User: I have a nanobody modeled against a pentatricopeptide repeat-containing protein from Phaseolus angularis, and I want to understand which surface it covers before I ask about changes.
Target sequence: MSNKQKIHLHCHSRPPSPDHDNVHNSVSQFRSMFHMRPLPSIYQFGQILGSLTRMKHYSTTTSLFKQMELKGIQSNLVILNIVIYCFWSLS
Starting nanobody: QVQLQESGGGLVQPGGSLRLSCSASGSISSILLMGWYRQALGKQRELVANILRSGRTLYIDSVKGRFTISRDNAKNMVYLQMNSLKPEDTAVYFCNALSDDGSGPYGFSLYWGQGTQVTVSS

The two are predicted to dock like this:
Amino acid sequence: MSNKQKIHLHCHSRPPSPDHDNVHNSVSQFRSMFHMRPLPSIYQFGQILGSLTRMKHYSTTTSLFKQMELKGIQSNLVILNIVIYCFWSLS
Amino acid sequence: QVQLQESGGGLVQPGGSLRLSCSASGSISSILLMGWYRQALGKQRELVANILRSGRTLYIDSVKGRFTISRDNAKNMVYLQMNSLKPEDTAVYFCNALSDDGSGPYGFSLYWGQGTQVTVSS
Repeated sequence: MSNKQKIHLHCHSRPPSPDHDNVHNSVSQFRSMFHMRPLPSIYQFGQILGSLTRMKHYSTTTSLFKQMELKGIQSNLVILNIVIYCFWSLS
Repeated sequence: QVQLQESGGGLVQPGGSLRLSCSASGSISSILLMGWYRQALGKQRELVANILRSGRTLYIDSVKGRFTISRDNAKNMVYLQMNSLKPEDTAVYFCNALSDDGSGPYGFSLYWGQGTQVTVSS
């Protein structure tokens, strides 16, 4: 976990919180995929859901999965178990 | 890697009880979630129950009040106590485990046991 080093010519005086930036980018990417034609593969959706889960963004993961279901995008058992873990990790 | 072994299946009359056991071995510290699925002949595998490392449980509606999932962390065991069994509970029951060991897609692996047959004869 090296976190130190990174101040160059960017406008940030301290490192930005990678968690907030990564989550926002992941959500934007996930939602933009709904508008692609053809739709991306279930693997591409799963990569984002898995990444959010590993960052412990459980409510974000479950919300995006619900959107995926509403769009009729068929899941798989790996994603289903990831999402179950997220739902029940919320307390 | 995680290895799962189920036992405890069998033939039982309606209204009877069975207790399924699942032993876990290998990289068990990486397990986030364990559960039971079942697959009736000609049907897709369906969730029955899950248990988190924390002990929180989930059940599908058709088994609530009849089935209880539990774990014994010291023995690395997960159990499914099945009471008031009905013919529609007839299936092969599979134990599974979601692991964050990095060997599967999306950074997670889903491991399965071999299955144990439960038959509820009318």

Reply: It covers a mostly helical surface. One part runs from the target's Leu77 through Val78, Asn81, Ile82, Ile84 and Tyr85 to Trp88, and is largely greasy and aromatic, with Asn81 as a polar spot. Beside it lie the target's Tyr43, Gln47, Gly50, Thr53 and Arg54. The binder's CDR1 and CDR2 sit over Ile84, Tyr85 and Trp88, while its CDR3 reaches across the rest. Everything here, poses and binding effects alike, is estimated from computed models; no experiment has tested it.

User: Let's start in CDR3. Does Gly102Pro compromise recognition of the target?

Reply: No, recognition is predicted to improve, so Gly102Pro joins the parent. Glycine 102 has no steady contact with the target, whereas proline rests against the target's Arg54. The binder's Asp100 also gains a salt bridge to Arg54. The added side chain surface probably helps, since glycine has none to offer.

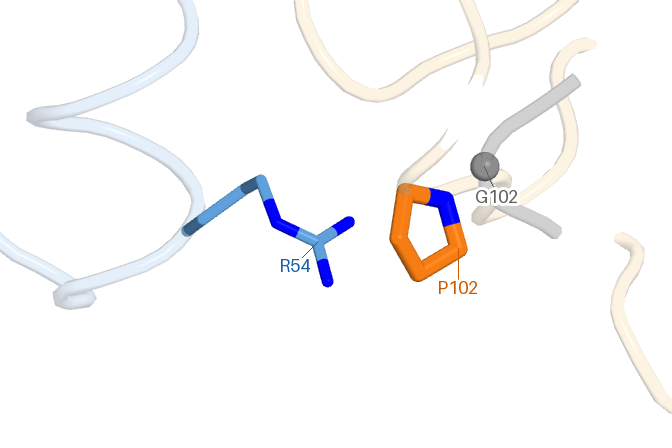
Gly102Pro beside the target's Arg54, with the old side chain in gray, the new one in orange and the target residue in blue. Here and below, any dashes link polar atoms that lie close in one sampled model; the discussion ignores those that don't recur across predictions.

User: Now two CDR3 changes together, Asn96Leu and Phe108Leu. Does this mutant weaken or strengthen the association of the binder with the target?

Reply: It weakens it, by a large predicted margin, and the parent stays as it was. In the parent, Asn96 hydrogen-bonds to the target's Asn81, and Phe108 fills a site formed by the target's Gly50, Thr53, Arg54 and Ile82. The model cannot place the double mutant reliably, so its new contacts can't be read. Leucine cannot hydrogen-bond through its side chain and is smaller than phenylalanine, so either change could plausibly hurt; this pair doesn't say which does.

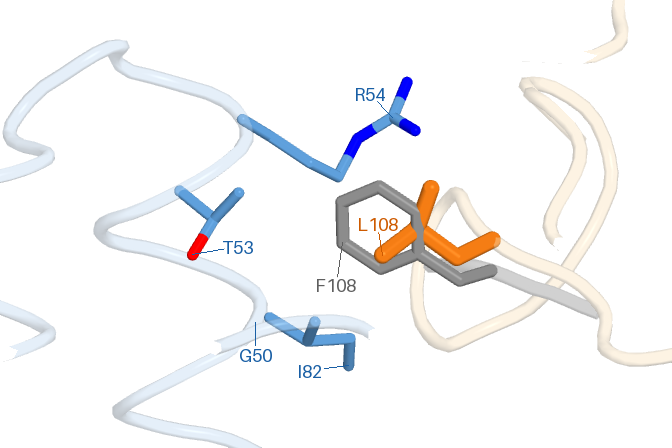
Phe108Leu, laid onto the earlier design's pose, near the target's Gly50, Thr53, Arg54 and Ile82.

User: Back to position 102. What happens to binding of the target when the binder carries Pro102Val?

Reply: Binding probably stays level, and the parent keeps proline. Valine still touches the target's Arg54, though the salt bridge from the binder's Asp100 to that arginine disappears. Both side chains are compact and nonpolar, which may be why they are interchangeable here. The salt bridge, for its part, seems to add little that the prediction can detect.

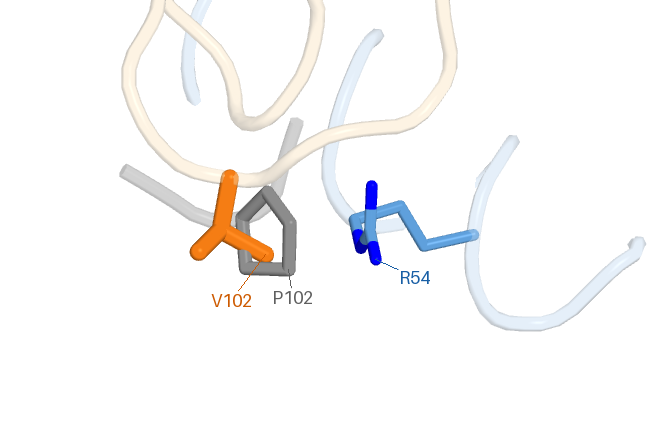
Pro102Val beside the target's Arg54.

User: What about a pair that spans two loops, Leu52Asn in CDR2 and Pro105Leu in CDR3? Does it compromise recognition?

Reply: No, the models expect recognition to improve, and both changes enter the parent. Leu52 lies against the target's Tyr85 and Trp88; asparagine keeps only a light touch on Trp88. At 105, proline meets the target's Tyr43, and leucine adds Val78 to that contact. The larger greasy side chain plausibly suits Val78, but the two changes came together, so the gain can't be assigned to either.

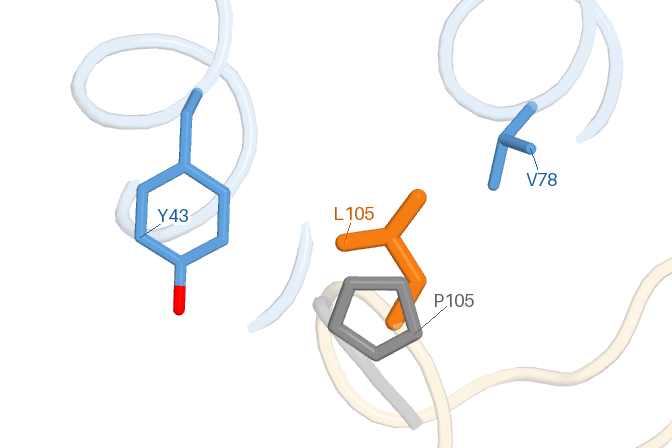
Pro105Leu beside the target's Tyr43 and Val78.

User: Next, Leu58Ile in CDR2 with Leu110Gln near the end of CDR3. Does this mutant weaken or strengthen the association?

Reply: It weakens it, according to the prediction, so the parent is unchanged. Isoleucine 58 stays against the target's Trp88, just as leucine does. Leu110 touches the target's Leu77, Val78 and Asn81; glutamine keeps Val78 and hydrogen-bonds to Asn81, but loses Leu77. The binder's Asn50 gains a hydrogen bond to Asn81 as well. Polar glutamine may be a poorer neighbor for Leu77, though the pair leaves that unproven.

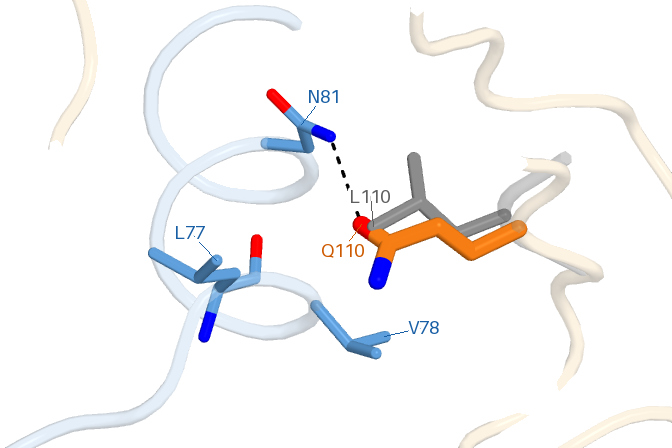
Leu110Gln near the target's Leu77, Val78 and Asn81.

User: Moving to CDR1, what happens to binding when the binder carries Leu32Phe?

Reply: Binding probably deteriorates, and leucine stays in the parent. Leu32 rests on the target's Tyr85, and so does the phenylalanine. An aromatic ring facing a tyrosine might look like an upgrade, yet the prediction disagrees, and the listed contacts don't show why.

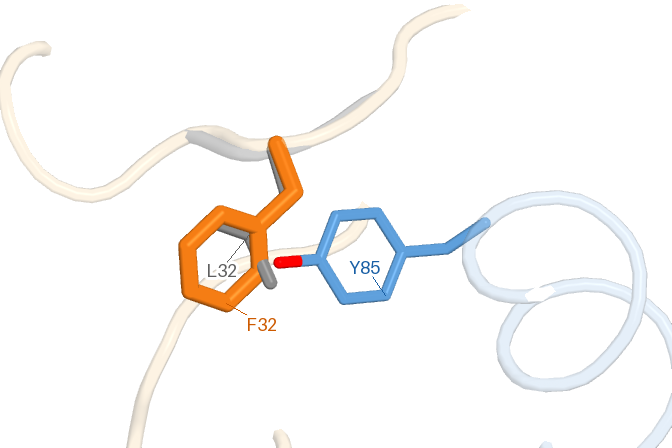
Leu32Phe beside the target's Tyr85.

User: Does Leu58Ile, this time combined with Leu98Phe in CDR3, compromise recognition?

Reply: No, recognition is predicted to be essentially unaffected; the parent is kept. Isoleucine 58 holds on to the target's Trp88 and also reaches Ile84. Leu98 sits on the target's Asn81 and Ile82, and phenylalanine adds Tyr85. Against those gains, the binder's Asn96 loses its hydrogen bond to Asn81. The extra greasy contact and the lost polar one may roughly cancel.

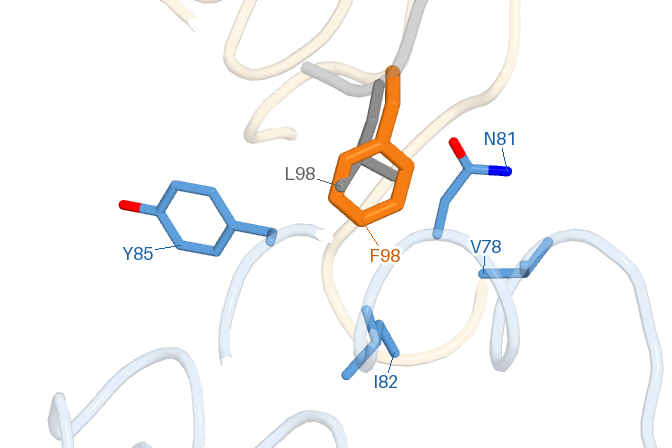
Leu98Phe near the target's Val78, Asn81, Ile82 and Tyr85.

User: Now Arg56Lys in CDR2 together with Tyr106Arg in CDR3. Does the mutant weaken or strengthen the association?

Reply: It weakens it severely in the prediction, and the parent stands. Lysine 56 still lies against the target's Trp88, as arginine does. Tyr106 is a hub: it contacts the target's Tyr43, Gly46, Gln47, Val78, Ile79 and Ile82 and hydrogen-bonds to Asn76. Arginine keeps only faint contact with Tyr43 and Gln47. Swapping an aromatic ring for a charged chain on this largely nonpolar patch is the likelier cause, although the changes weren't separated.

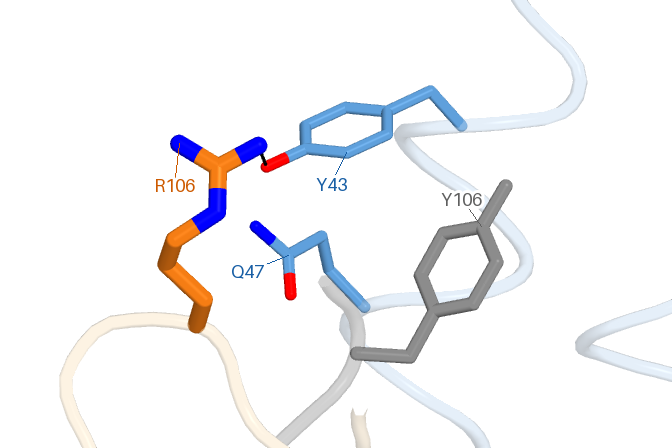
Tyr106Arg near the target's Tyr43 and Gln47, with the old binder laid onto the new pose.

User: Let me isolate position 108. What happens to binding when the binder carries Phe108Gly?

Reply: Binding probably deteriorates sharply, so phenylalanine remains. In the parent it occupies the site lined by the target's Gly50, Thr53, Arg54 and Ile82. The mutant gets no reliable pose, so there are no new contacts to compare. Glycine has no side chain to fill that site, which is probably why the loss is so large.

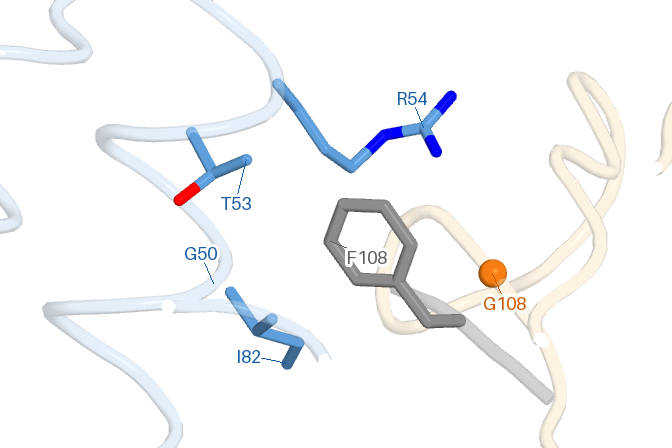
Phe108Gly, laid onto the earlier design's pose, near the target's Gly50, Thr53, Arg54 and Ile82.

User: Leucine is a milder cut. Does Phe108Leu, paired with Leu58Ile in CDR2, compromise recognition?

Reply: Yes, recognition is badly compromised in the prediction, and the parent is retained. Before the change, Leu58 touches the target's Trp88 and Phe108 fills its usual site; afterwards the model offers no dependable placement for either. Leucine is greasy but smaller and not aromatic, so it may not replace phenylalanine. The Leu58Ile change is present too, but it does no such damage alongside Leu98Phe.

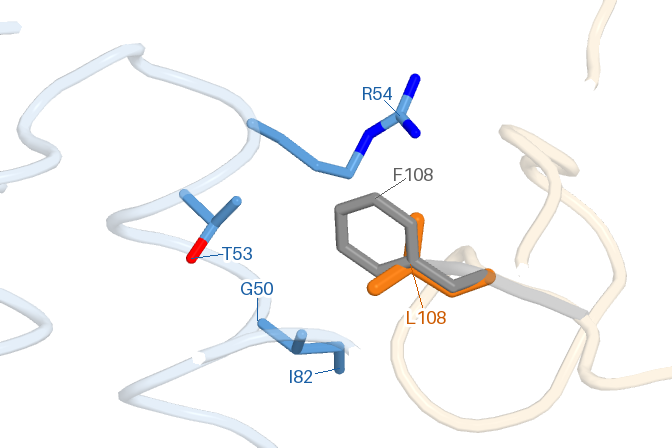
Phe108Leu, laid onto the earlier design's pose, near the target's Gly50, Thr53, Arg54 and Ile82.

User: Try Leu32Ile in CDR1 with Thr57Leu in CDR2. Does this mutant weaken or strengthen the association?

Reply: It weakens it, by the models' estimate, and neither change is kept. Isoleucine 32 still meets the target's Tyr85, and leucine 57 makes the same slight contact with Trp88 that threonine does. The binder's Leu58 even picks up Ile84. These contacts don't account for the loss, and the pair doesn't reveal which change is responsible.

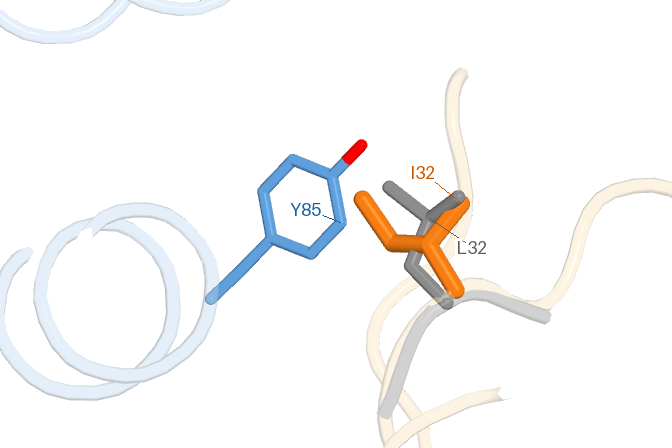
Leu32Ile beside the target's Tyr85.

User: What happens to binding when the binder carries Thr57His in CDR2 and Leu98Gly in CDR3?

Reply: Binding probably deteriorates sharply, leaving the parent as it was. Thr57 only grazes the target's Trp88, while Leu98 rests on Asn81 and Ile82. No trustworthy pose emerges for the mutant. Removing the greasy side chain at 98 is a plausible cause, but histidine at 57 can't be cleared.

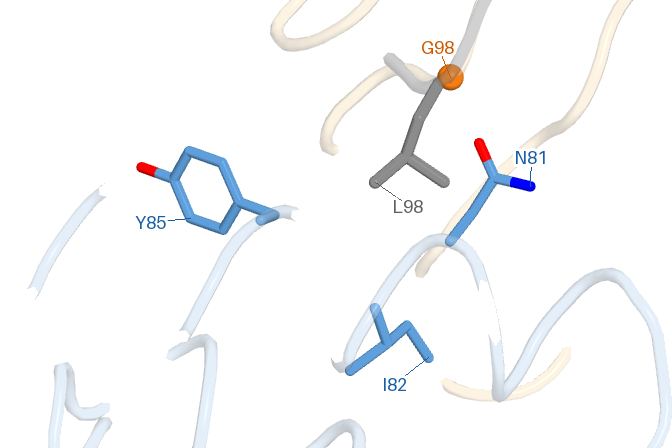
Leu98Gly near the target's Asn81, Ile82 and Tyr85.

User: Two acidic CDR3 residues next: Asp100Ala and Asp101Arg. Do they compromise recognition?

Reply: Yes, recognition is predicted to suffer, and both aspartates stay. Asp100 forms a salt bridge with the target's Arg54; alanine leaves only a hydrogen bond from the binder's backbone. Asp101 touches Arg54 lightly, and arginine has no steady contact. Pro102 also lets go of Arg54. Trading negative charge for positive near an arginine is probably unfavorable, though the two positions can't be told apart.

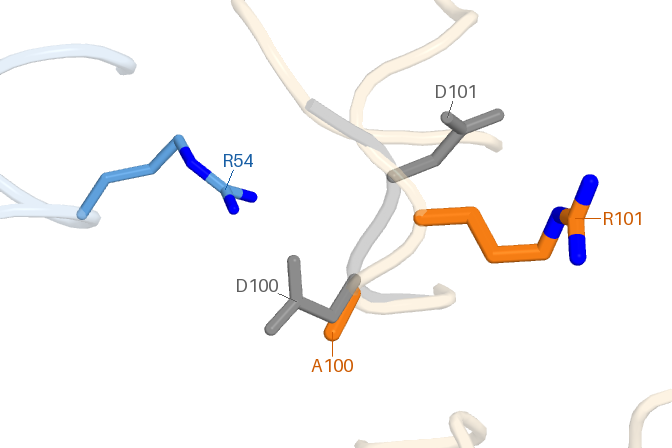
Asp100Ala and Asp101Arg near the target's Arg54.

User: Back in CDR1, does Leu32Trp weaken or strengthen the association?

Reply: It weakens it, with a large predicted loss, so leucine remains. Tryptophan still lies against the target's Tyr85, so that contact doesn't explain the result. Its much greater bulk may be hard to accommodate, but size can't be the whole story at 32, because the mutant with similarly sized isoleucine also does worse.

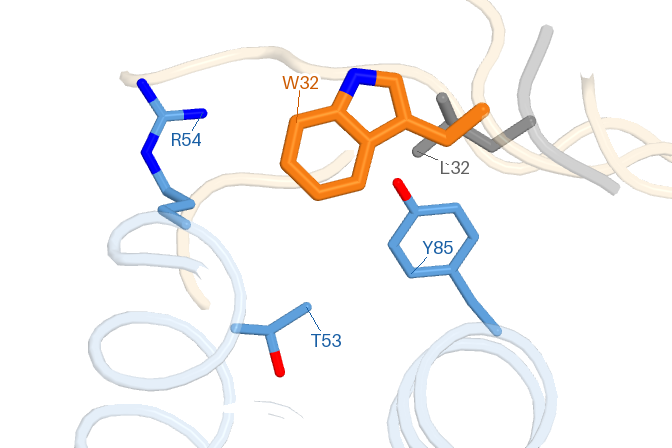
Leu32Trp near the target's Thr53, Arg54 and Tyr85.

User: In CDR2, what happens to binding when the binder carries Asn50Tyr?

Reply: Binding probably deteriorates, and asparagine is kept. It touches the target's Ile84; tyrosine touches Ile84, Asn81 and Trp88 and hydrogen-bonds to Asn81. The binder's Leu33, however, loses Asn81. On paper that is a net gain in contacts, so they don't explain the result. The larger residue may disturb its surroundings.

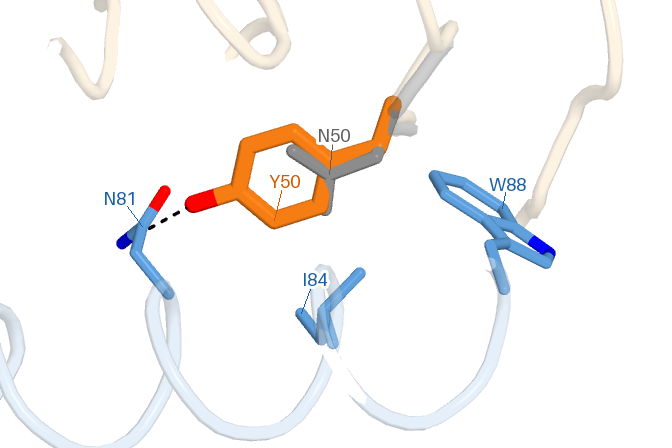
Asn50Tyr near the target's Asn81, Ile84 and Trp88.

User: Does Gly107Asn in CDR3 compromise recognition?

Reply: No, recognition is predicted to be about the same, and glycine stays in the parent. The hydrogen bond to the target's Arg54 comes from the binder's backbone at 107, and it survives the change. Pro102 loses its contact with Arg54, at no evident cost. A bond made by the backbone probably depends less on which side chain is present.

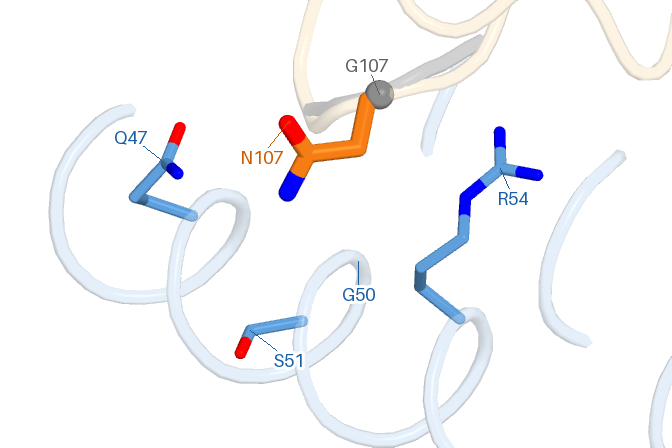
Gly107Asn near the target's Gln47, Gly50, Ser51 and Arg54.

User: And Leu33Glu in CDR1 with Ser54Asp in CDR2: does this mutant weaken or strengthen the association?

Reply: It strengthens it, the models predict, and both changes enter the parent. Leu33 touches the target's Asn81 and Ile84; glutamate keeps Ile84, drops Asn81 and meets Tyr85. Residue 54 has no steady contact before or after. Elsewhere, the binder's Asn50 hydrogen-bonds to Trp88, its Arg56 side chain bonds to the backbone of Ser91, and Phe108 adds Tyr85. Those new polar bonds may help, but how much each change contributes is unknown.

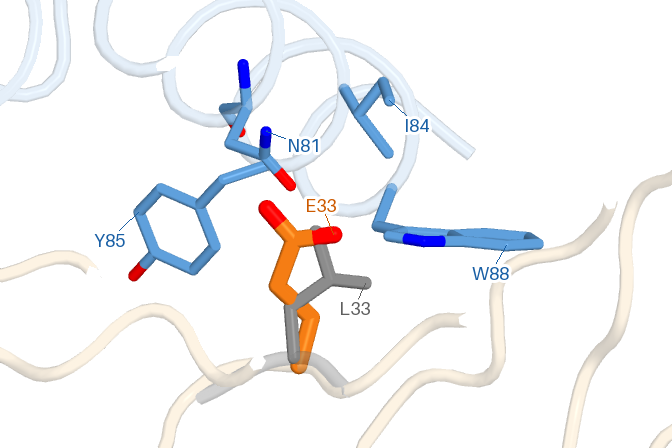
Leu33Glu near the target's Asn81, Ile84, Tyr85 and Trp88, with the old binder laid onto the new pose.

User: So which design comes out best overall?

Reply: This last parent, which carries Leu33Glu, Leu52Asn, Ser54Asp, Gly102Pro and Pro105Leu. It is predicted to bind far better than the starting nanobody.
Final nanobody: QVQLQESGGGLVQPGGSLRLSCSASGSISSILEMGWYRQALGKQRELVANINRDGRTLYIDSVKGRFTISRDNAKNMVYLQMNSLKPEDTAVYFCNALSDDPSGLYGFSLYWGQGTQVTVSS

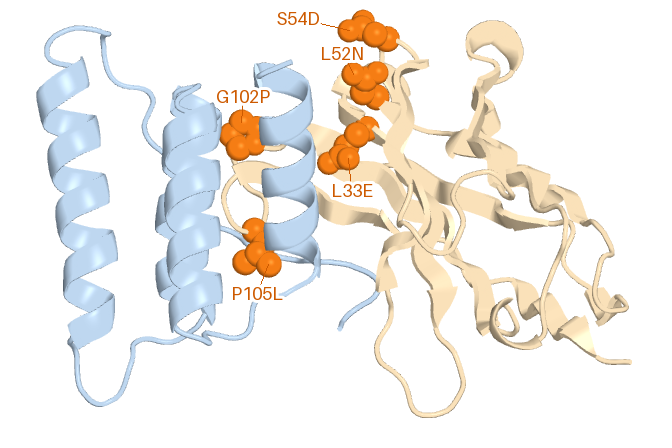
The whole final complex, with the target in pale blue, the binder in pale orange and the side chains that differ from the start as orange spheres.

User: What does this target want from a binder?

Reply: The predictions favor a greasy, aromatic CDR3 core. Phe108 is the clearest case: glycine alone is ruinous, and leucine fails in both pairs that include it. Tyr106, with its broad contacts and its bond to the target's Asn76, looks just as central, though arginine there was only seen beside another change. Position 98 appears to want a nonpolar side chain, leucine or phenylalanine, rather than glycine. Leucine also looks suitable at 105 and 110, with less certainty because those changes came in pairs.

Around the target's Arg54, the models favor a small nonpolar residue at 102 and argue against replacing the acidic pair at 100 and 101, although the salt bridge itself seems dispensable. Position 107 tolerates asparagine.

Over the target's Tyr85 and Trp88, leucine is preferred at 32 to every replacement seen, and asparagine at 50 to tyrosine. Polar residues at 33 and 52 are compatible with improvement, so this edge need not be all grease. Arg56 contributes polar bonds in the final model. What to avoid, on these predictions, is shrinking Phe108, putting charge in place of Tyr106, or assuming that a bigger side chain with more contacts must bind better.